# Fitting a helical minibinder to a Nitrosomonas adhesin-like protein

A site built from strands and loops poses a mixed chemical problem. Exposed backbone groups need hydrogen-bond partners, charged side chains are costly to pull out of water, and nonpolar patches need a surface of matching shape. Here a 75-residue minibinder faces such a site on the surface-adhesin protein E-like domain-containing protein from Nitrosomonas.

Target sequence: MKKLLLTLALTFVSTSTLAEWTRVGESDKKGGYTAYADLASARKVGDKAKMWALFDYKIVQKVSGVEFLSEKIRREYDCKEKQMRILAYSLFGWNMESGELIRSYSQPQKWEAVQPGSIDEMEWKVACGE

Starting binder sequence: MTLLDVLRELSRDASRLEFGRVLEKIREHGATLQEGFDAMLEISAELAADGAPAIQRQAVAQIKRQLAREMEREV

Co-folded model of the target and the binder:
Amino acid sequence: MKKLLLTLALTFVSTSTLAEWTRVGESDKKGGYTAYADLASARKVGDKAKMWALFDYKIVQKVSGVEFLSEKIRREYDCKEKQMRILAYSLFGWNMESGELIRSYSQPQKWEAVQPGSIDEMEWKVACGE
Amino acid sequence: MTLLDVLRELSRDASRLEFGRVLEKIREHGATLQEGFDAMLEISAELAADGAPAIQRQAVAQIKRQLAREMEREV
Repeated sequence: MKKLLLTLALTFVSTSTLAEWTRVGESDKKGGYTAYADLASARKVGDKAKMWALFDYKIVQKVSGVEFLSEKIRREYDCKEKQMRILAYSLFGWNMESGELIRSYSQPQKWEAVQPGSIDEMEWKVACGE
Repeated sequence: MTLLDVLRELSRDASRLEFGRVLEKIREHGATLQEGFDAMLEISAELAADGAPAIQRQAVAQIKRQLAREMEREV
């Protein structure tokens, strides 16, 4: 009974720290990747929405000498003007947010247009409830 | 001493490297969480290049993950 109670307590804590990644789409760009959203993380206030996304790459990406296979991104979306910006990102050595944490950056970047027909538009639609 | 110098010294002993002490040094230097993360990232690269013991590299990696988690809470 003590072992079972301890296991339940640990399981209860674990559920509060695990993102549930919902598949949003795929792209052939960058050698192929799948995009995910953490729907529980979506927060909309007025015309602005924030949500965590995960991009999972088939081929090792290399940016500024850094190699990675997955990227977790906090974005803010303008639901009225159809814009987006990165608030924070982390790069991981293995797929699906696993392996070594290679880079983390949490400074807001500038607003950019959401391109029609893009994976980013699919993420925008999810975050904004379109 | 720079924040990097202080964190490098703290990182020499894996058994003494704990998140609370890292946060304390960051605050004492008037630095941001990002600056602390960047310093630990540099230390992690130094340890890899020097072939440092796995336990030391893992301790630094754990601090990096904890700093990133705190940074996520701010966005």

All structures and binding outcomes described here are computed, not measured.

On the starting binder's helix 3, Gln34 hydrogen-bonds to the target backbone, while Phe37 and Leu41 rest against the target's Leu101 to Ser104 stretch. On helix 4, binder Lys64 and Arg65 engage the target loop around Glu100, and binder Met71 and Glu72 lie over the strands. Val75 ends the binder chain beside target Trp52. Each variant makes one substitution in the working design, meaning the best binder so far.

Variant 1. Met71→Tyr, on helix 4, is predicted to bind far more weakly. Methionine lies against target Ser104 and Ser106. Tyrosine keeps the Ser106 contact and hydrogen-bonds to Ser104, but binder Val75 loses touch with target Ala88. The rigid ring may be hard to accommodate without disturbing the end of the chain.

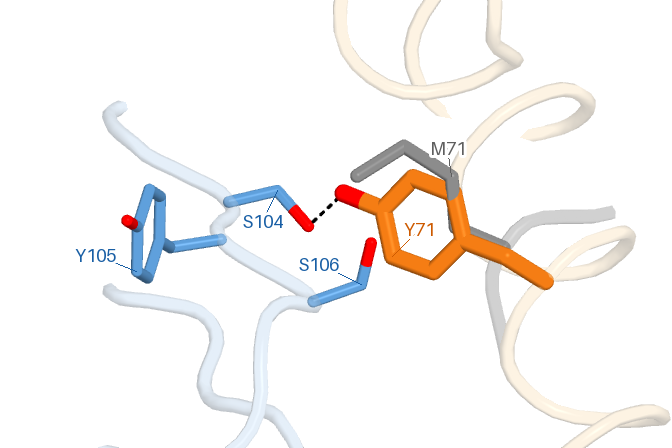
Met71→Tyr beside target Ser104 and Ser106, with the old side chain gray, the new one orange and target residues blue. Each close-up shows one of several predicted models, with close polar atoms joined by dashes; the text counts only contacts that most of the models share.

Variant 2. Glu72→Gln, also on helix 4, is computed to be strongly unfavorable. The neutral amide stays against target Trp52 but trades a salt bridge with target Lys72 for a hydrogen bond to Ser90. Binder Val75 also comes away from target Trp52 and Ala88, so the loss cannot be assigned to charge alone.

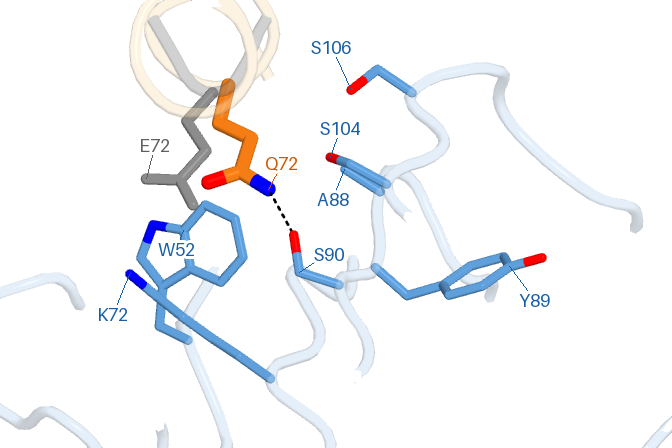
Glu72→Gln with target Trp52, Lys72 and Ser90.

Variant 3. With Glu72→Asn, predicted binding is reduced. This shorter amide still meets target Trp52 and gives up the salt bridge to target Lys72. Since it costs less than the equally neutral glutamine, the fit of each side chain probably matters.

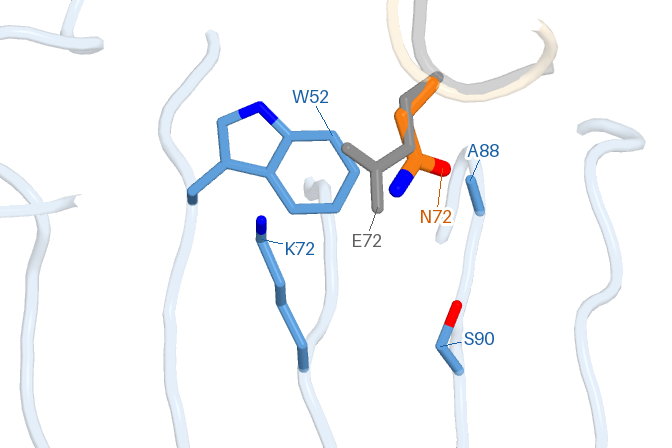
Glu72→Asn near target Trp52, Lys72 and Ala88.

Variant 4. Glu72→Phe is predicted to weaken binding. The ring spreads over target Trp52, Ala88 and Ser106, while the salt bridge disappears and binder Val75 leaves target Trp52. The broader packing apparently does not repay what is disturbed.

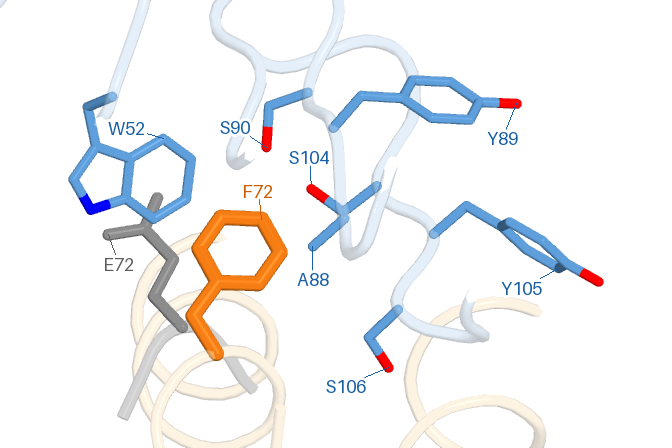
Glu72→Phe among target Trp52, Ala88 and Ser106.

Variant 5. Val75→Leu, in the binder's terminal loop, greatly reduces predicted binding. Valine nestles among target Trp52, Arg74, Leu87 and Ala88, whereas leucine retains only Arg74 and Ala88. Binder Met71 also loses target Ser104. Valine and leucine are both hydrophobic, which points to shape as the likely difference.

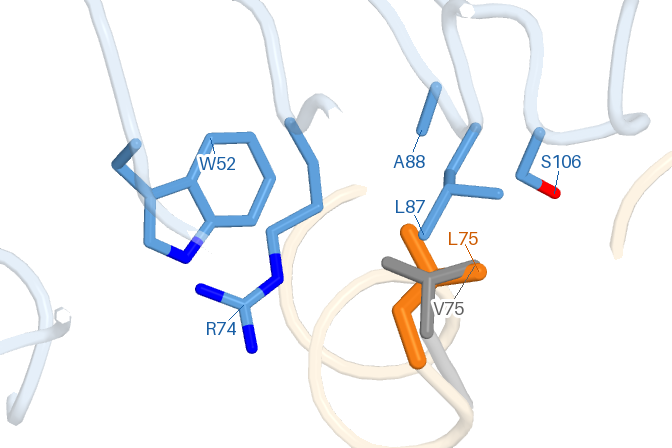
Val75→Leu with target Trp52, Arg74, Leu87 and Ala88.

Variant 6. Val75→Tyr is predicted to bind much more weakly. Its backbone hydrogen-bonds to target Arg74, and it lies against Leu87, Ser106 and Pro108, leaving Trp52 and Ala88 behind. Binder Met71 gains a backbone hydrogen bond to target Ser106. The ring seems too large for valine's niche, and the starting sequence remains the working design.

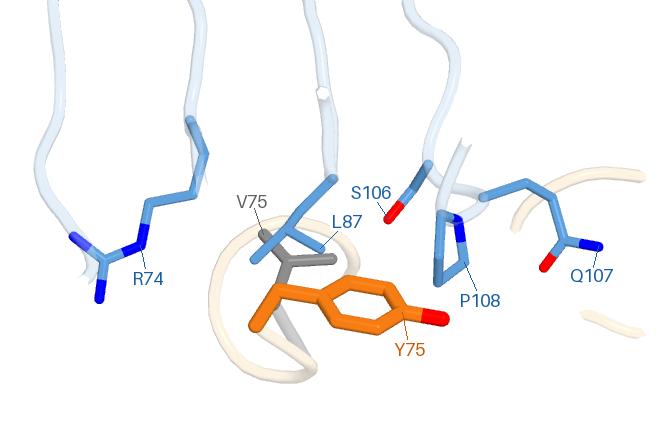
Val75→Tyr near target Arg74, Leu87 and Pro108, with the old binder laid onto the new pose.

Variant 7. Phe37→Met, on helix 3, is predicted to bind more tightly. Methionine keeps the ring's contacts with target Leu101 and Ser104 but drops Arg103. Elsewhere, binder Ser44 gains a hydrogen bond to target Glu100, binder Arg65 leaves target Leu101, and binder Met71 eases off target Ser104 and Ser106. A flexible side chain may let the helices settle better, even with less packing. Met37 is carried forward.

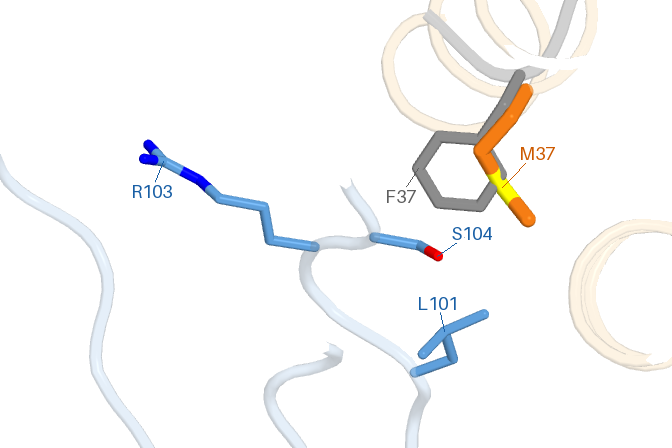
Phe37→Met beside target Leu101, Arg103 and Ser104.

Variant 8. Ala61→Asn, on helix 4, is predicted to strengthen binding. Alanine only grazes target Glu100. Asparagine rests against it and hydrogen-bonds to the backbone of target Gly99 and Leu101, while binder Lys64 gains packing against that leucine. The benefit plausibly comes from a side chain large enough to reach the loop. The working design now carries Met37 and Asn61.

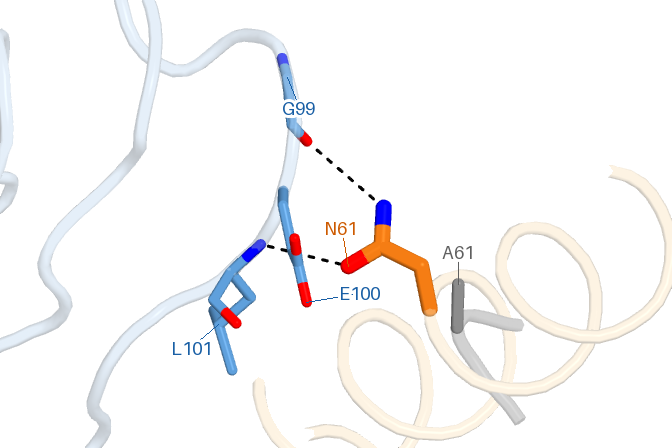
Ala61→Asn with target Gly99, Glu100 and Leu101.

Variant 9. Leu41→Tyr, on helix 3, is computed to be highly unfavorable. Leucine leans on target Arg103, and tyrosine keeps that contact while adding Ile102. The contacts alone do not explain the drop, though a flat ring may fit poorly between helix and strand.

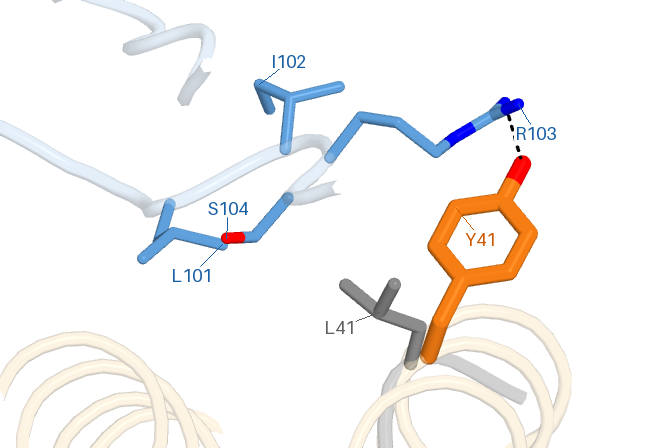
Leu41→Tyr near target Ile102 and Arg103.

Variant 10. Gln34→Phe, on helix 3, sharply reduces predicted binding. Glutamine hydrogen-bonds to the backbone of target Ser104 and Ser106 and lies against Tyr105. Phenylalanine merely skims these residues and Gln107. Its ring cannot replace the amide's hydrogen bonds, which probably accounts for much of the loss.

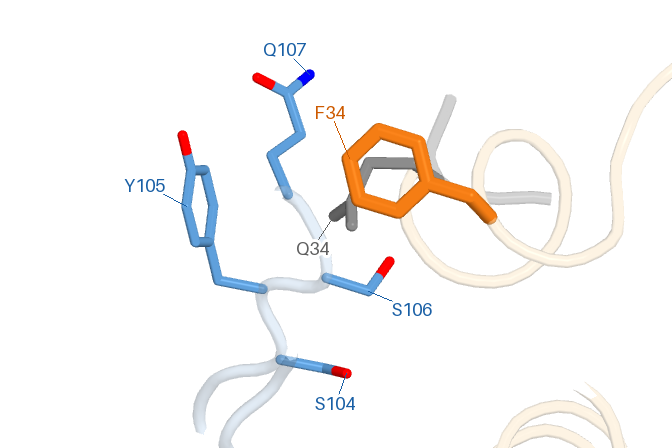
Gln34→Phe alongside target Ser104, Tyr105, Ser106 and Gln107.

Variant 11. Leu41→His is predicted to weaken binding greatly. Histidine extends leucine's packing from target Arg103 to Leu101 and Ile102, and hydrogen-bonds to the backbone of Ile102 and Ser104. Meanwhile, binder Asn61 loses its bond to target Gly99. Fitting and burying a polar ring may cost more than the new bonds return.

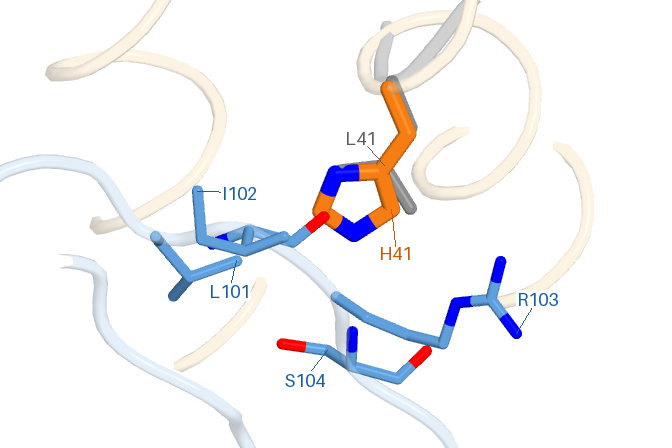
Leu41→His with target Leu101, Ile102, Arg103 and Ser104.

Variant 12. Lys64→Tyr, on helix 4, is predicted to bind far more weakly. Lysine forms a salt bridge with target Glu100, hydrogen-bonds to the Leu101 backbone and rests against that residue. The tyrosine variant cannot be placed reliably on the target, so its contacts are unknown. Losing a flexible, positively charged partner for the loop is a plausible cause.

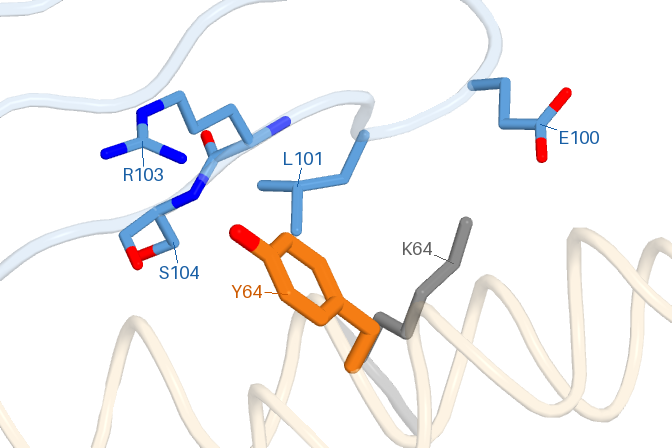
Lys64→Tyr near target Glu100 and Leu101, with the variant laid onto the earlier design's pose.

Variant 13. For Leu41→Phe, predicted binding is much reduced. Where leucine meets only target Arg103, the ring also touches Leu101, Ile102 and Ser104, but binder Ser44 loses its hydrogen bond to target Glu100. Because phenylalanine is nonpolar, bulk or shape looks like the problem shared by the rings tried here.

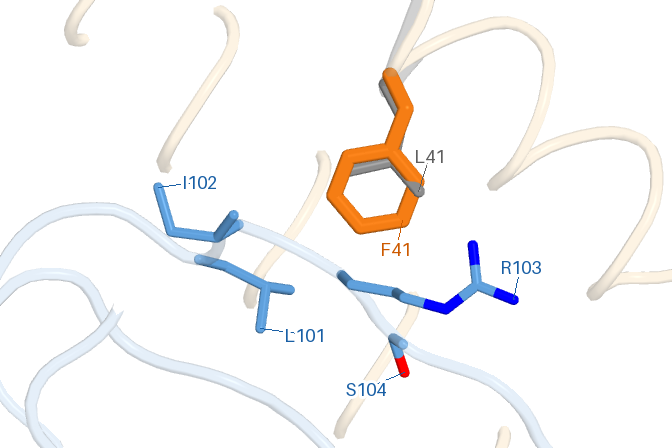
Leu41→Phe beside target Leu101 through Ser104.

Variant 14. Leu41→Gln is computed to be very unfavorable. Leucine's contact with target Arg103 has nothing to be compared with, because the variant's placement is too uncertain. Glutamine is similar in size to leucine, suggesting that nonpolar character matters here as well as shape.

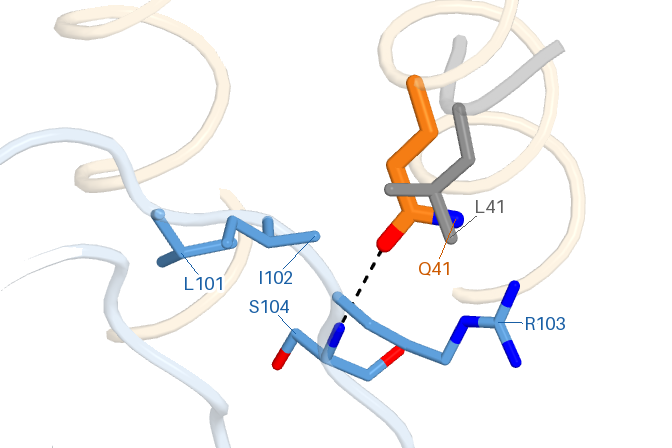
Leu41→Gln with target Leu101, Ile102, Arg103 and Ser104.

Variant 15. Glu72→Ala leaves predicted binding essentially unchanged. Alanine still touches target Trp52. It loses the salt bridge with target Lys72 but also removes a negative charge close to target Glu97, and these effects may offset each other. Binder Val75 shifts from target Trp52, Arg74 and Ala88 to Leu87 and Pro108, gaining a backbone hydrogen bond to target Lys50. The salt bridge thus appears dispensable in this setting, although the working design keeps Glu72.

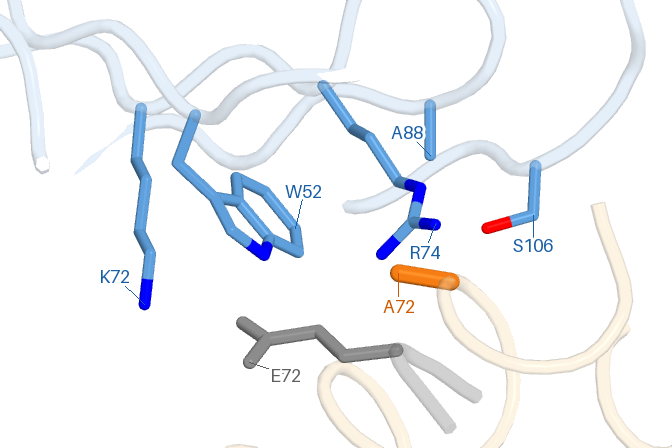
Glu72→Ala among target Trp52, Lys72, Arg74 and Ala88.

Variant 16. Met71→Ile is computed to be roughly neutral. In the working design, methionine only brushes target Ser104 and Ser106, and isoleucine just reaches Ser106. Binder Gln34 gains a hydrogen bond to target Ser106 without a clear benefit. Such a marginal position seems to tolerate another medium-sized nonpolar residue. Met71 stays.

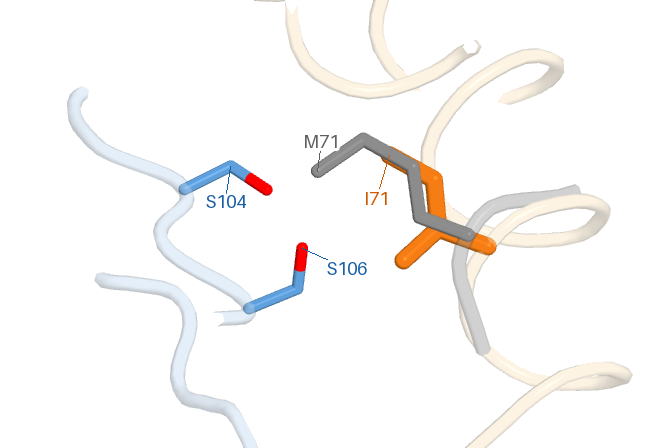
Met71→Ile near target Ser104 and Ser106.

Variant 17. Leu41→Glu is predicted to weaken binding severely. An acid might seem a natural partner for target Arg103, but glutamate finds no lasting contact with the target, and the binder sits differently. Leucine probably uses the nonpolar part of the arginine, a poor environment for a carboxylate.

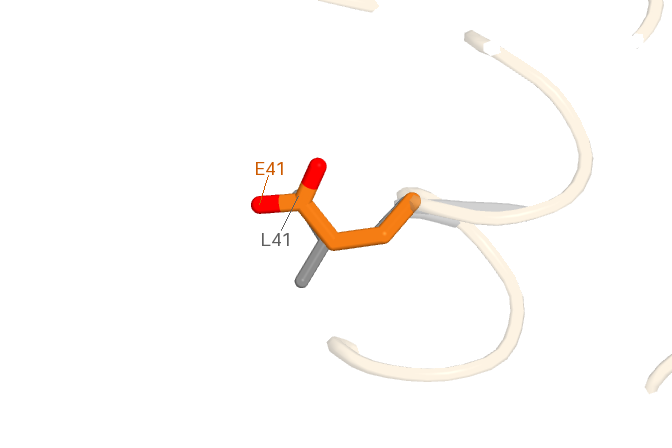
Leu41→Glu, with the old binder laid onto the new pose and no target residue close enough to be drawn.

Variant 18. With Asn61→Phe, predicted binding is about the same. The ring lies against target Gly99 and Glu100, giving up asparagine's hydrogen bonds to the Gly99 and Leu101 backbone. Packing can apparently stand in for those bonds, so reaching the loop may matter more than the chemistry used. Asn61 is retained.

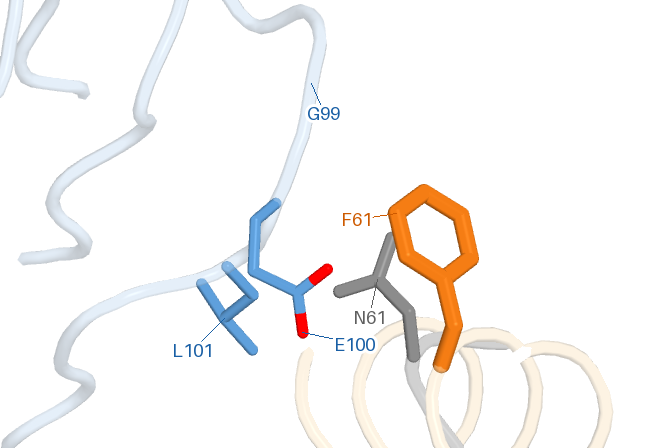
Asn61→Phe beside target Gly99, Glu100 and Leu101.

The best design overall combines Phe37→Met and Ala61→Asn. It is predicted to bind more tightly than the starting binder, and its interface is modelled with confidence.

Final binder sequence: MTLLDVLRELSRDASRLEFGRVLEKIREHGATLQEGMDAMLEISAELAADGAPAIQRQAVNQIKRQLAREMEREV

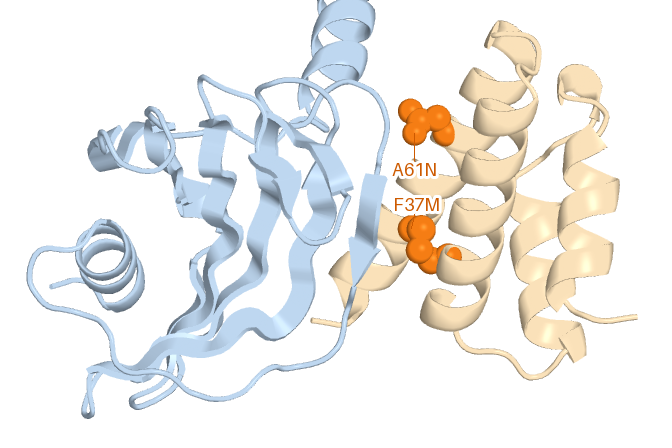
The whole final complex, with the target pale blue, the binder pale orange and the substituted side chains Met37 and Asn61 as orange spheres.

The predictions favor a binder that follows the target from Gly99 to Ser106 and supplies partners for its backbone. That means an amide at binder position 34 and a flexible positive side chain at 64, facing target Glu100. Binder Ser44 also hydrogen-bonds to that glutamate, while binder Arg65 rests on target Phe92 and bonds to the backbone of Glu97 and Gly99, though neither binder position is tested by substitution. Position 61 does best with enough side chain to reach the loop, and asparagine and phenylalanine serve about equally.

For packing, the predictions favor nonaromatic, hydrophobic side chains: methionine at binder position 37, leucine at 41 and compact valine at 75. Position 71 accepts methionine or isoleucine, and 72 accepts glutamate or alanine against target Trp52. They disfavor rings at binder positions 34, 41, 64, 71, 72 and 75, polar or acidic residues at 41, amides at 72, and even the small step up to leucine at 75. On this target, extra contacts often come with weaker predicted binding, so each substitution is best judged together with what it disturbs.